# Antibody Fv mutants against the antidote protein HigA

A tyrosine on a helix of HigA, a bacterial addiction module antidote protein, faced the third heavy-chain loop (CDR-H3) of the starting antibody Fv.

Target sequence: MKKIPNVHPGEILYEEFLLPMNITAYRLAKETKLNPTRISEIIHGKRGISADTALRFSKFFGNSVEFWMGIQDEYEIREERERISSELKEIKNYKELINA

Starting Fv: VH: QVQLVQSGAEVKKPGSSVKVSCKASGGTSSNLAVNWVRQAPGQGLEWMGGIVTNTGVANYAQKFQGRVTITADKSTSTAYMELSSLRSEDTAVYYCARQSRDEYYLWTNMGVWGQGTTVTVSS VL: QSVLTQPPSASGTPGQRVTISCSGSSSEDGLVFVNWYQQLPGTAPKLLIYDRDYRPSGVPDRFSGSKSGTSASLAISGLQSEDEADYYCAAEGDDDELLVFGGGIKLTVL

Nothing was measured at the bench: all structures and binding outcomes were computed. Numbering is sequential along each chain, and residues without a heavy-chain or light-chain label belong to the target. Each mutant was built on the best design so far, called the template.

## 1. Heavy-chain Y104K and W107N

Where Y104K and W107N were made, predicted affinity climbed. In CDR-H3, heavy-chain Lys104 traded the tyrosine's packing against Glu11, Tyr14 and Ile43 for a salt bridge to Glu11 and a backbone hydrogen bond to Tyr14. Heavy-chain Asn107 replaced a bulky ring lying on Leu19 and Thr24 with an amide that hydrogen-bonded to Tyr14, Asn22 and the Leu19 backbone. Either mutation could have supplied the gain, and both entered the template.

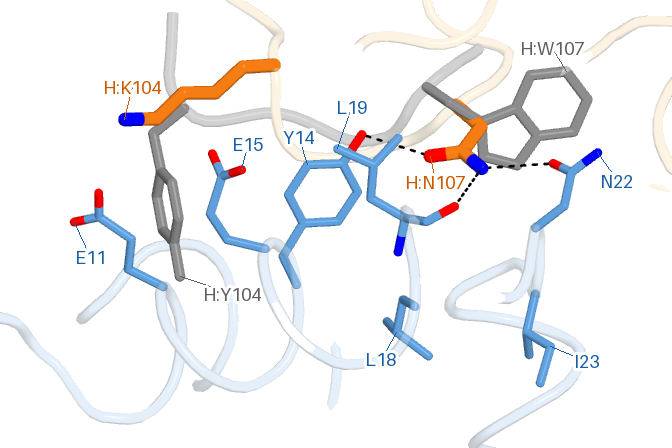
Heavy-chain Y104K and W107N near Glu11, Tyr14, Leu19 and Asn22, with old side chains gray, new ones orange and target residues blue. Only one of the repeated predictions is pictured each time, with dashes for its possible hydrogen bonds; the discussion ignores those that don't recur across predictions.

## 2. Heavy-chain N31G and A33M

N31G and A33M were evaluated, and the mutant was predicted to bind more weakly than the template. Both CDR-H1 positions had only grazed Leu19; the glycine still did, while the methionine found no lasting partner. Heavy-chain Thr55 and Asn107 lost hydrogen bonds to Pro20 and Tyr14, respectively, suggesting a disturbance of neighboring loops.

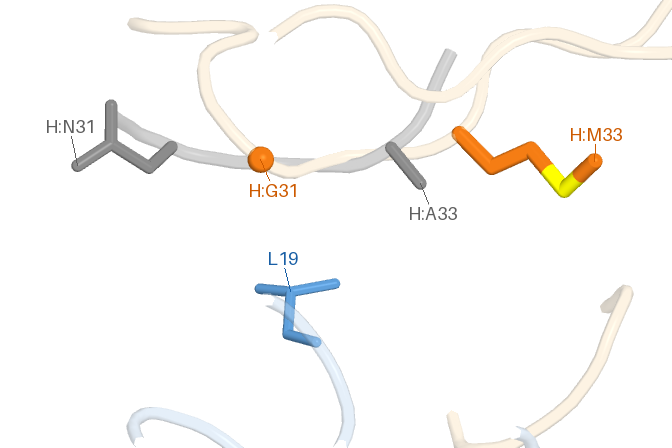
Heavy-chain N31G and A33M beside Leu19.

## 3. Heavy-chain N107R and light-chain G30I

For N107R with G30I, the computed effect on binding was unfavorable. Heavy-chain Arg107 engaged Asn22 but gave up the asparagine's bonds to Tyr14 and Leu19, perhaps because it was too long. Light-chain Ile30, like the glycine, merely brushed Tyr26. A new salt bridge from light-chain Asp95 to Arg27 did not rescue the pair.

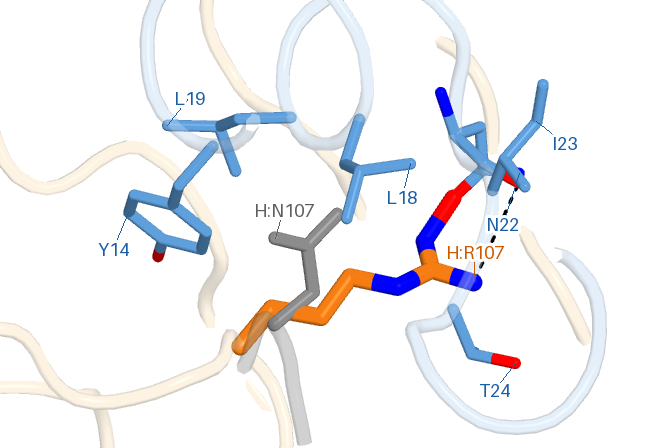
Heavy-chain N107R among Tyr14, Leu19 and Asn22.

## 4. Light-chain D29E and D96R

The mutation set D29E and D96R roughly matched the template in predicted binding. Light-chain Glu29 kept the contact with Pro36, whereas light-chain Arg96 replaced a salt bridge to Arg27 with a nearby like charge. That bridge therefore seemed dispensable. Neither mutation was kept.

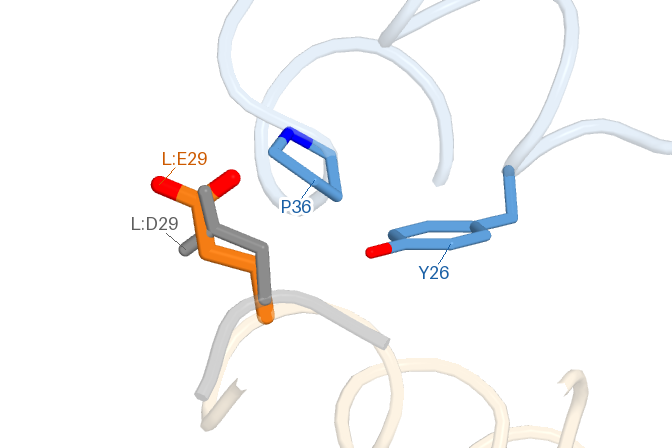
Light-chain D29E near Tyr26 and Pro36.

## 5. Heavy-chain G50I

The Fv bearing G50I was predicted to stick to HigA better than the template. This CDR-H2 position hardly reached Asn22 before or after, while heavy-chain Val57 lost contact with Asn22 and light-chain Phe33 with Pro36. The contacts did not explain the gain, though isoleucine may have steadied the loop. This mutant became the template.

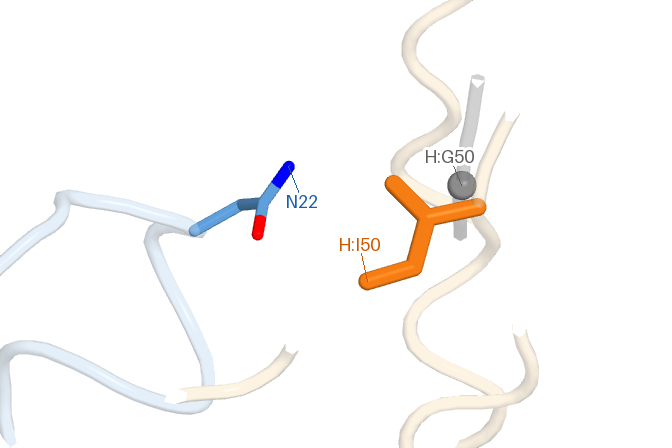
Heavy-chain G50I beside Asn22.

## 6. Heavy-chain K104Y and L106S

With K104Y and L106S, the modelled Fv held the target more firmly. Heavy-chain Lys104 had formed salt bridges with Glu11 and Glu15; the restored tyrosine instead lay against Tyr14, Glu15 and Leu19. Heavy-chain residue 106 made only marginal contact as leucine or serine, but neighboring heavy-chain Asn107 gained a backbone hydrogen bond to Tyr14. The loop may have settled better, although neither mutation was tested alone. Both were carried forward.

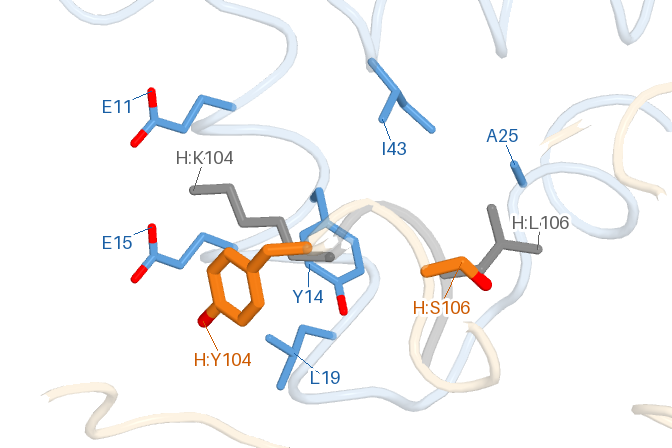
Heavy-chain K104Y and L106S near Glu11, Tyr14, Glu15 and Leu19.

## 7. Heavy-chain T55L and light-chain D51T

Where T55L and D51T were made, predicted affinity fell steeply. In the template, heavy-chain Thr55 hydrogen-bonded to the Pro20 backbone and light-chain Asp51 to His44. Leucine lacks the hydroxyl and threonine the carboxylate that plausibly served those bonds. The mutant could not be placed reliably on HigA, so its contacts remained unknown.

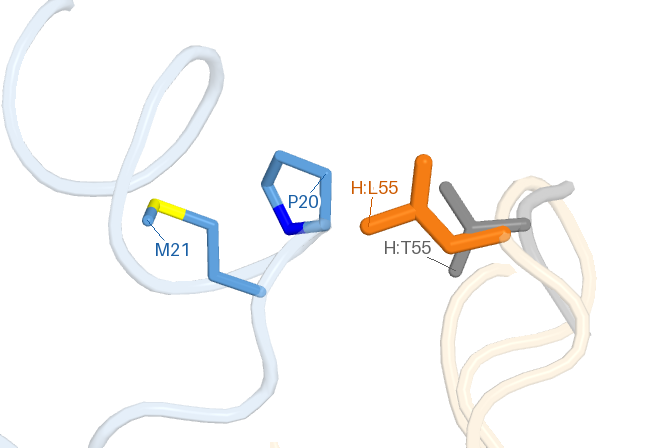
Heavy-chain T55L, laid onto the template's pose, near Pro20 and Met21.

## 8. Heavy-chain T55S

T55S was evaluated, and the mutant was expected to bind about as strongly as the template. Serine preserved both the packing against Pro20 and the bond to its backbone, suggesting that threonine's methyl group added little in CDR-H2. The template stood.

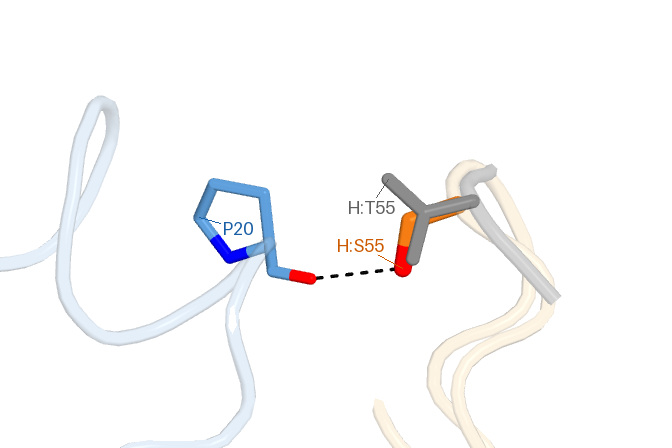
Heavy-chain T55S beside Pro20.

## 9. Light-chain V32F and L98Q

For V32F with L98Q, the computed effect on binding was neutral. Light-chain Phe32 extended the valine's Pro36 contact to Thr37 and Ser40. Light-chain Gln98 stayed against Thr24 and added a hydrogen bond to Asn22, while heavy-chain Asn59 lost its own. Gains and losses may have cancelled, and the pair was set aside.

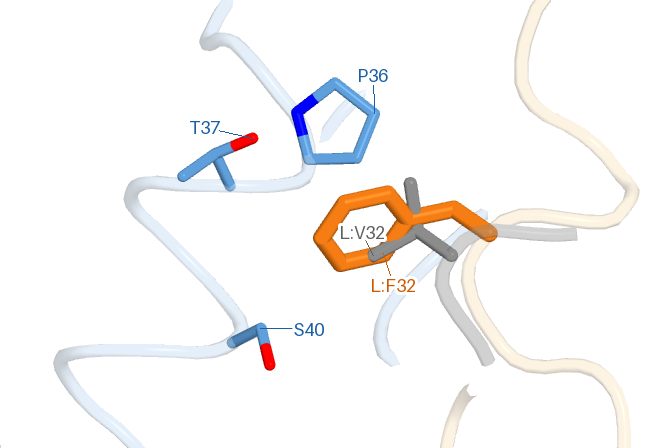
Light-chain V32F near Pro36, Thr37 and Ser40.

## 10. Light-chain S27V and D51L

The mutation set S27V and D51L fell far short of the template in predicted binding. Light-chain Ser27 had only skimmed Tyr26, whereas light-chain Asp51, in CDR-L2, had made a hydrogen bond to His44 that a leucine side chain cannot. No trustworthy complex emerged. As in mutant 7, losing the aspartate was a plausible cause, but was not isolated.

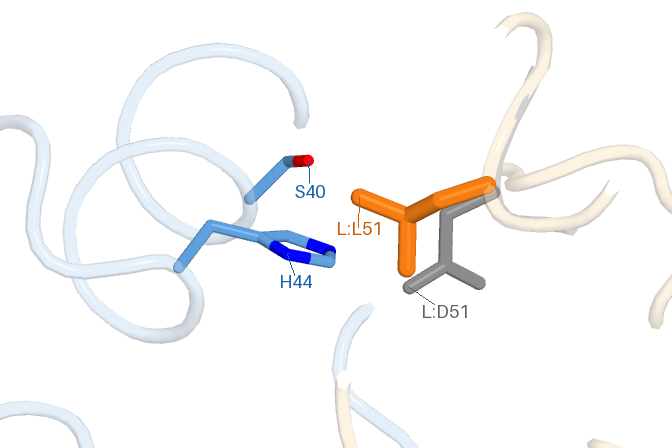
Light-chain D51L, laid onto the template's pose, near Ser40 and His44.

## 11. Light-chain S27A and G30R

The Fv bearing S27A and G30R was predicted to stick about as well as the template. Both CDR-L1 positions had lain at the fringe of Tyr26; the alanine lost touch, while the arginine rested against it. Heavy-chain Thr55 and Asn59 lost their hydrogen bonds, possibly offsetting that contact. The template was unchanged.

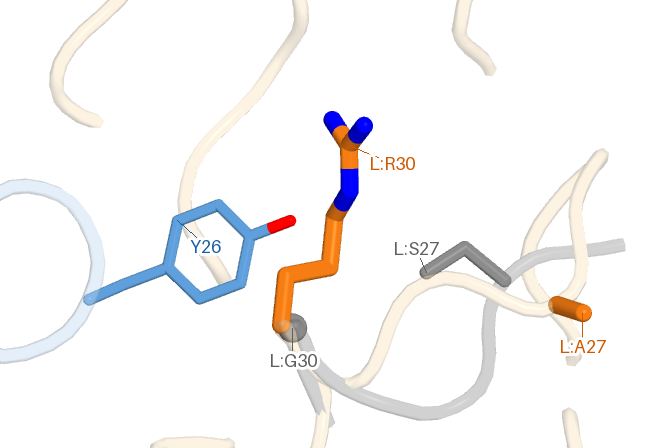
Light-chain S27A and G30R beside Tyr26.

## 12. Heavy-chain Y104F

With Y104F, the modelled Fv held the target about as firmly. Phenylalanine covered Tyr14, Glu15 and Leu19 as tyrosine had, implying that the ring sufficed without its hydroxyl. The template kept tyrosine.

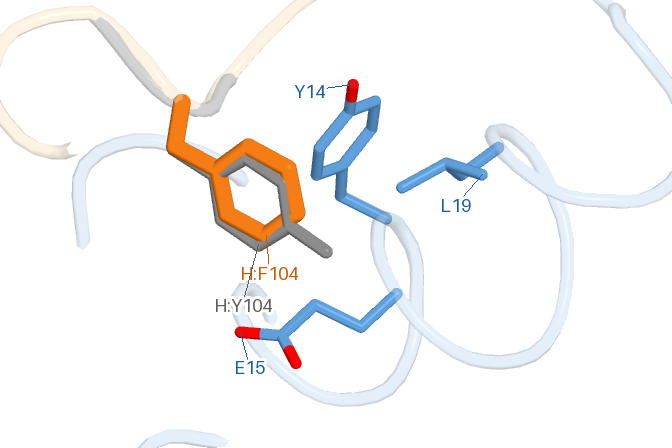
Heavy-chain Y104F near Tyr14, Glu15 and Leu19.

## 13. Light-chain E97D

Where E97D was made, predicted affinity was essentially preserved. Neither acid at this CDR-L3 position had a persistent target contact, so the shortening probably mattered little. It was not adopted.

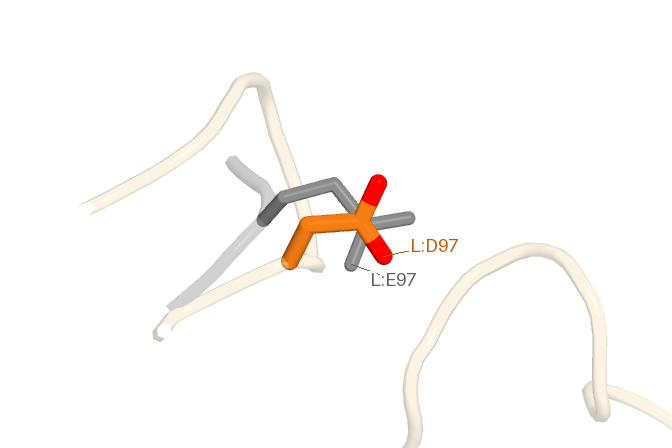
Light-chain E97D, with no target residue near enough to draw.

## 14. Heavy-chain N107Y and light-chain D29A

N107Y and D29A were evaluated, and the mutant was predicted to bind far more weakly than the template. Heavy-chain Tyr107 spread onto Ile23 and Thr24 but lacked the asparagine's side-chain bonds to Tyr14 and the Leu19 backbone. Light-chain Ala29 kept Pro36 and added Tyr26. Heavy-chain Val52, Thr55 and Asn59 all lost interactions at Pro20 or Asn22, suggesting that the ring crowded CDR-H2 away.

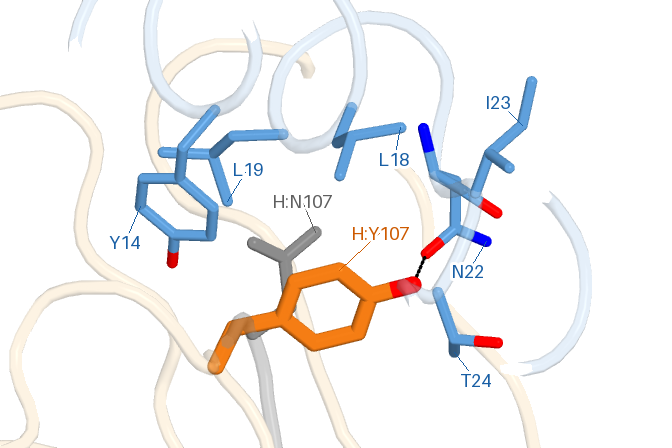
Heavy-chain N107Y among Tyr14, Leu19, Asn22 and Thr24.

## 15. Heavy-chain T55N and N107W

For T55N with N107W, the computed effect on binding was strongly unfavorable. Heavy-chain Trp107 lay against Leu19 and Asn22 through Thr24 with none of the asparagine's hydrogen bonds. Heavy-chain Asn55 scarcely reached Pro20, losing threonine's bond there, and heavy-chain Val52 and Asn59 again lost their Asn22 interactions. Excess bulk was a likely contributor, though either mutation could have done harm.

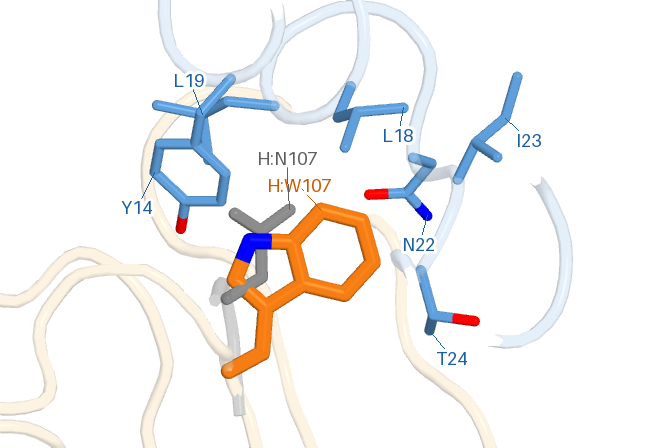
Heavy-chain N107W among Tyr14, Leu19, Asn22 and Thr24.

## The resulting design

Mutant 6 was the best overall, with far better predicted binding than the start and a confidently modelled interface. It differed from the start by heavy-chain G50I, L106S and W107N.

Final Fv: VH: QVQLVQSGAEVKKPGSSVKVSCKASGGTSSNLAVNWVRQAPGQGLEWMGIIVTNTGVANYAQKFQGRVTITADKSTSTAYMELSSLRSEDTAVYYCARQSRDEYYSNTNMGVWGQGTTVTVSS VL: QSVLTQPPSASGTPGQRVTISCSGSSSEDGLVFVNWYQQLPGTAPKLLIYDRDYRPSGVPDRFSGSKSGTSASLAISGLQSEDEADYYCAAEGDDDELLVFGGGIKLTVL

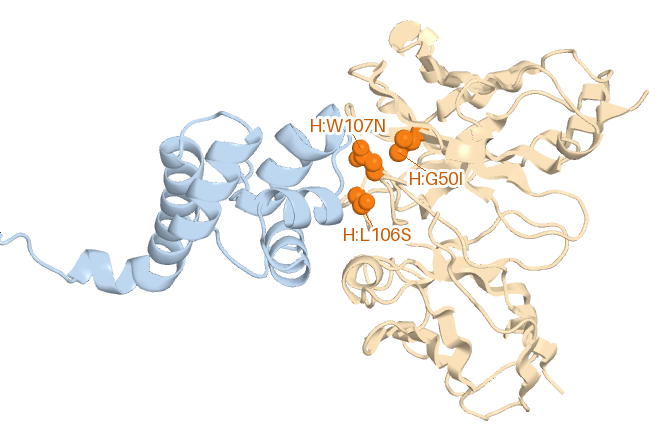
The final complex, with HigA pale blue, the Fv pale orange and side chains that differ from the start as orange spheres.

## What HigA wanted from a binder

Around Tyr14, Leu19 and Asn22, the predictions favored a compact hydrogen-bonding asparagine at heavy-chain 107 and an aromatic ring, tyrosine or phenylalanine, at heavy-chain 104 alongside heavy-chain Ser106. They preferred isoleucine to glycine at heavy-chain 50, and accepted either threonine or serine at heavy-chain 55, facing Pro20.

Across the rest of the site, the favored designs kept light-chain Asp51 bonded to His44. Light-chain Phe33 and Glu92 covered Thr24 through Tyr26, and heavy-chain Gln99 bonded to Tyr14, but these were never varied.

The predictions argued against arginine or large rings at heavy-chain 107, against replacing light-chain Asp51, against leucine or asparagine at heavy-chain 55, and against heavy-chain N31G with A33M, although every warning came from paired mutations. Extra light-chain contact near Tyr26 and Thr37 brought no predicted advantage.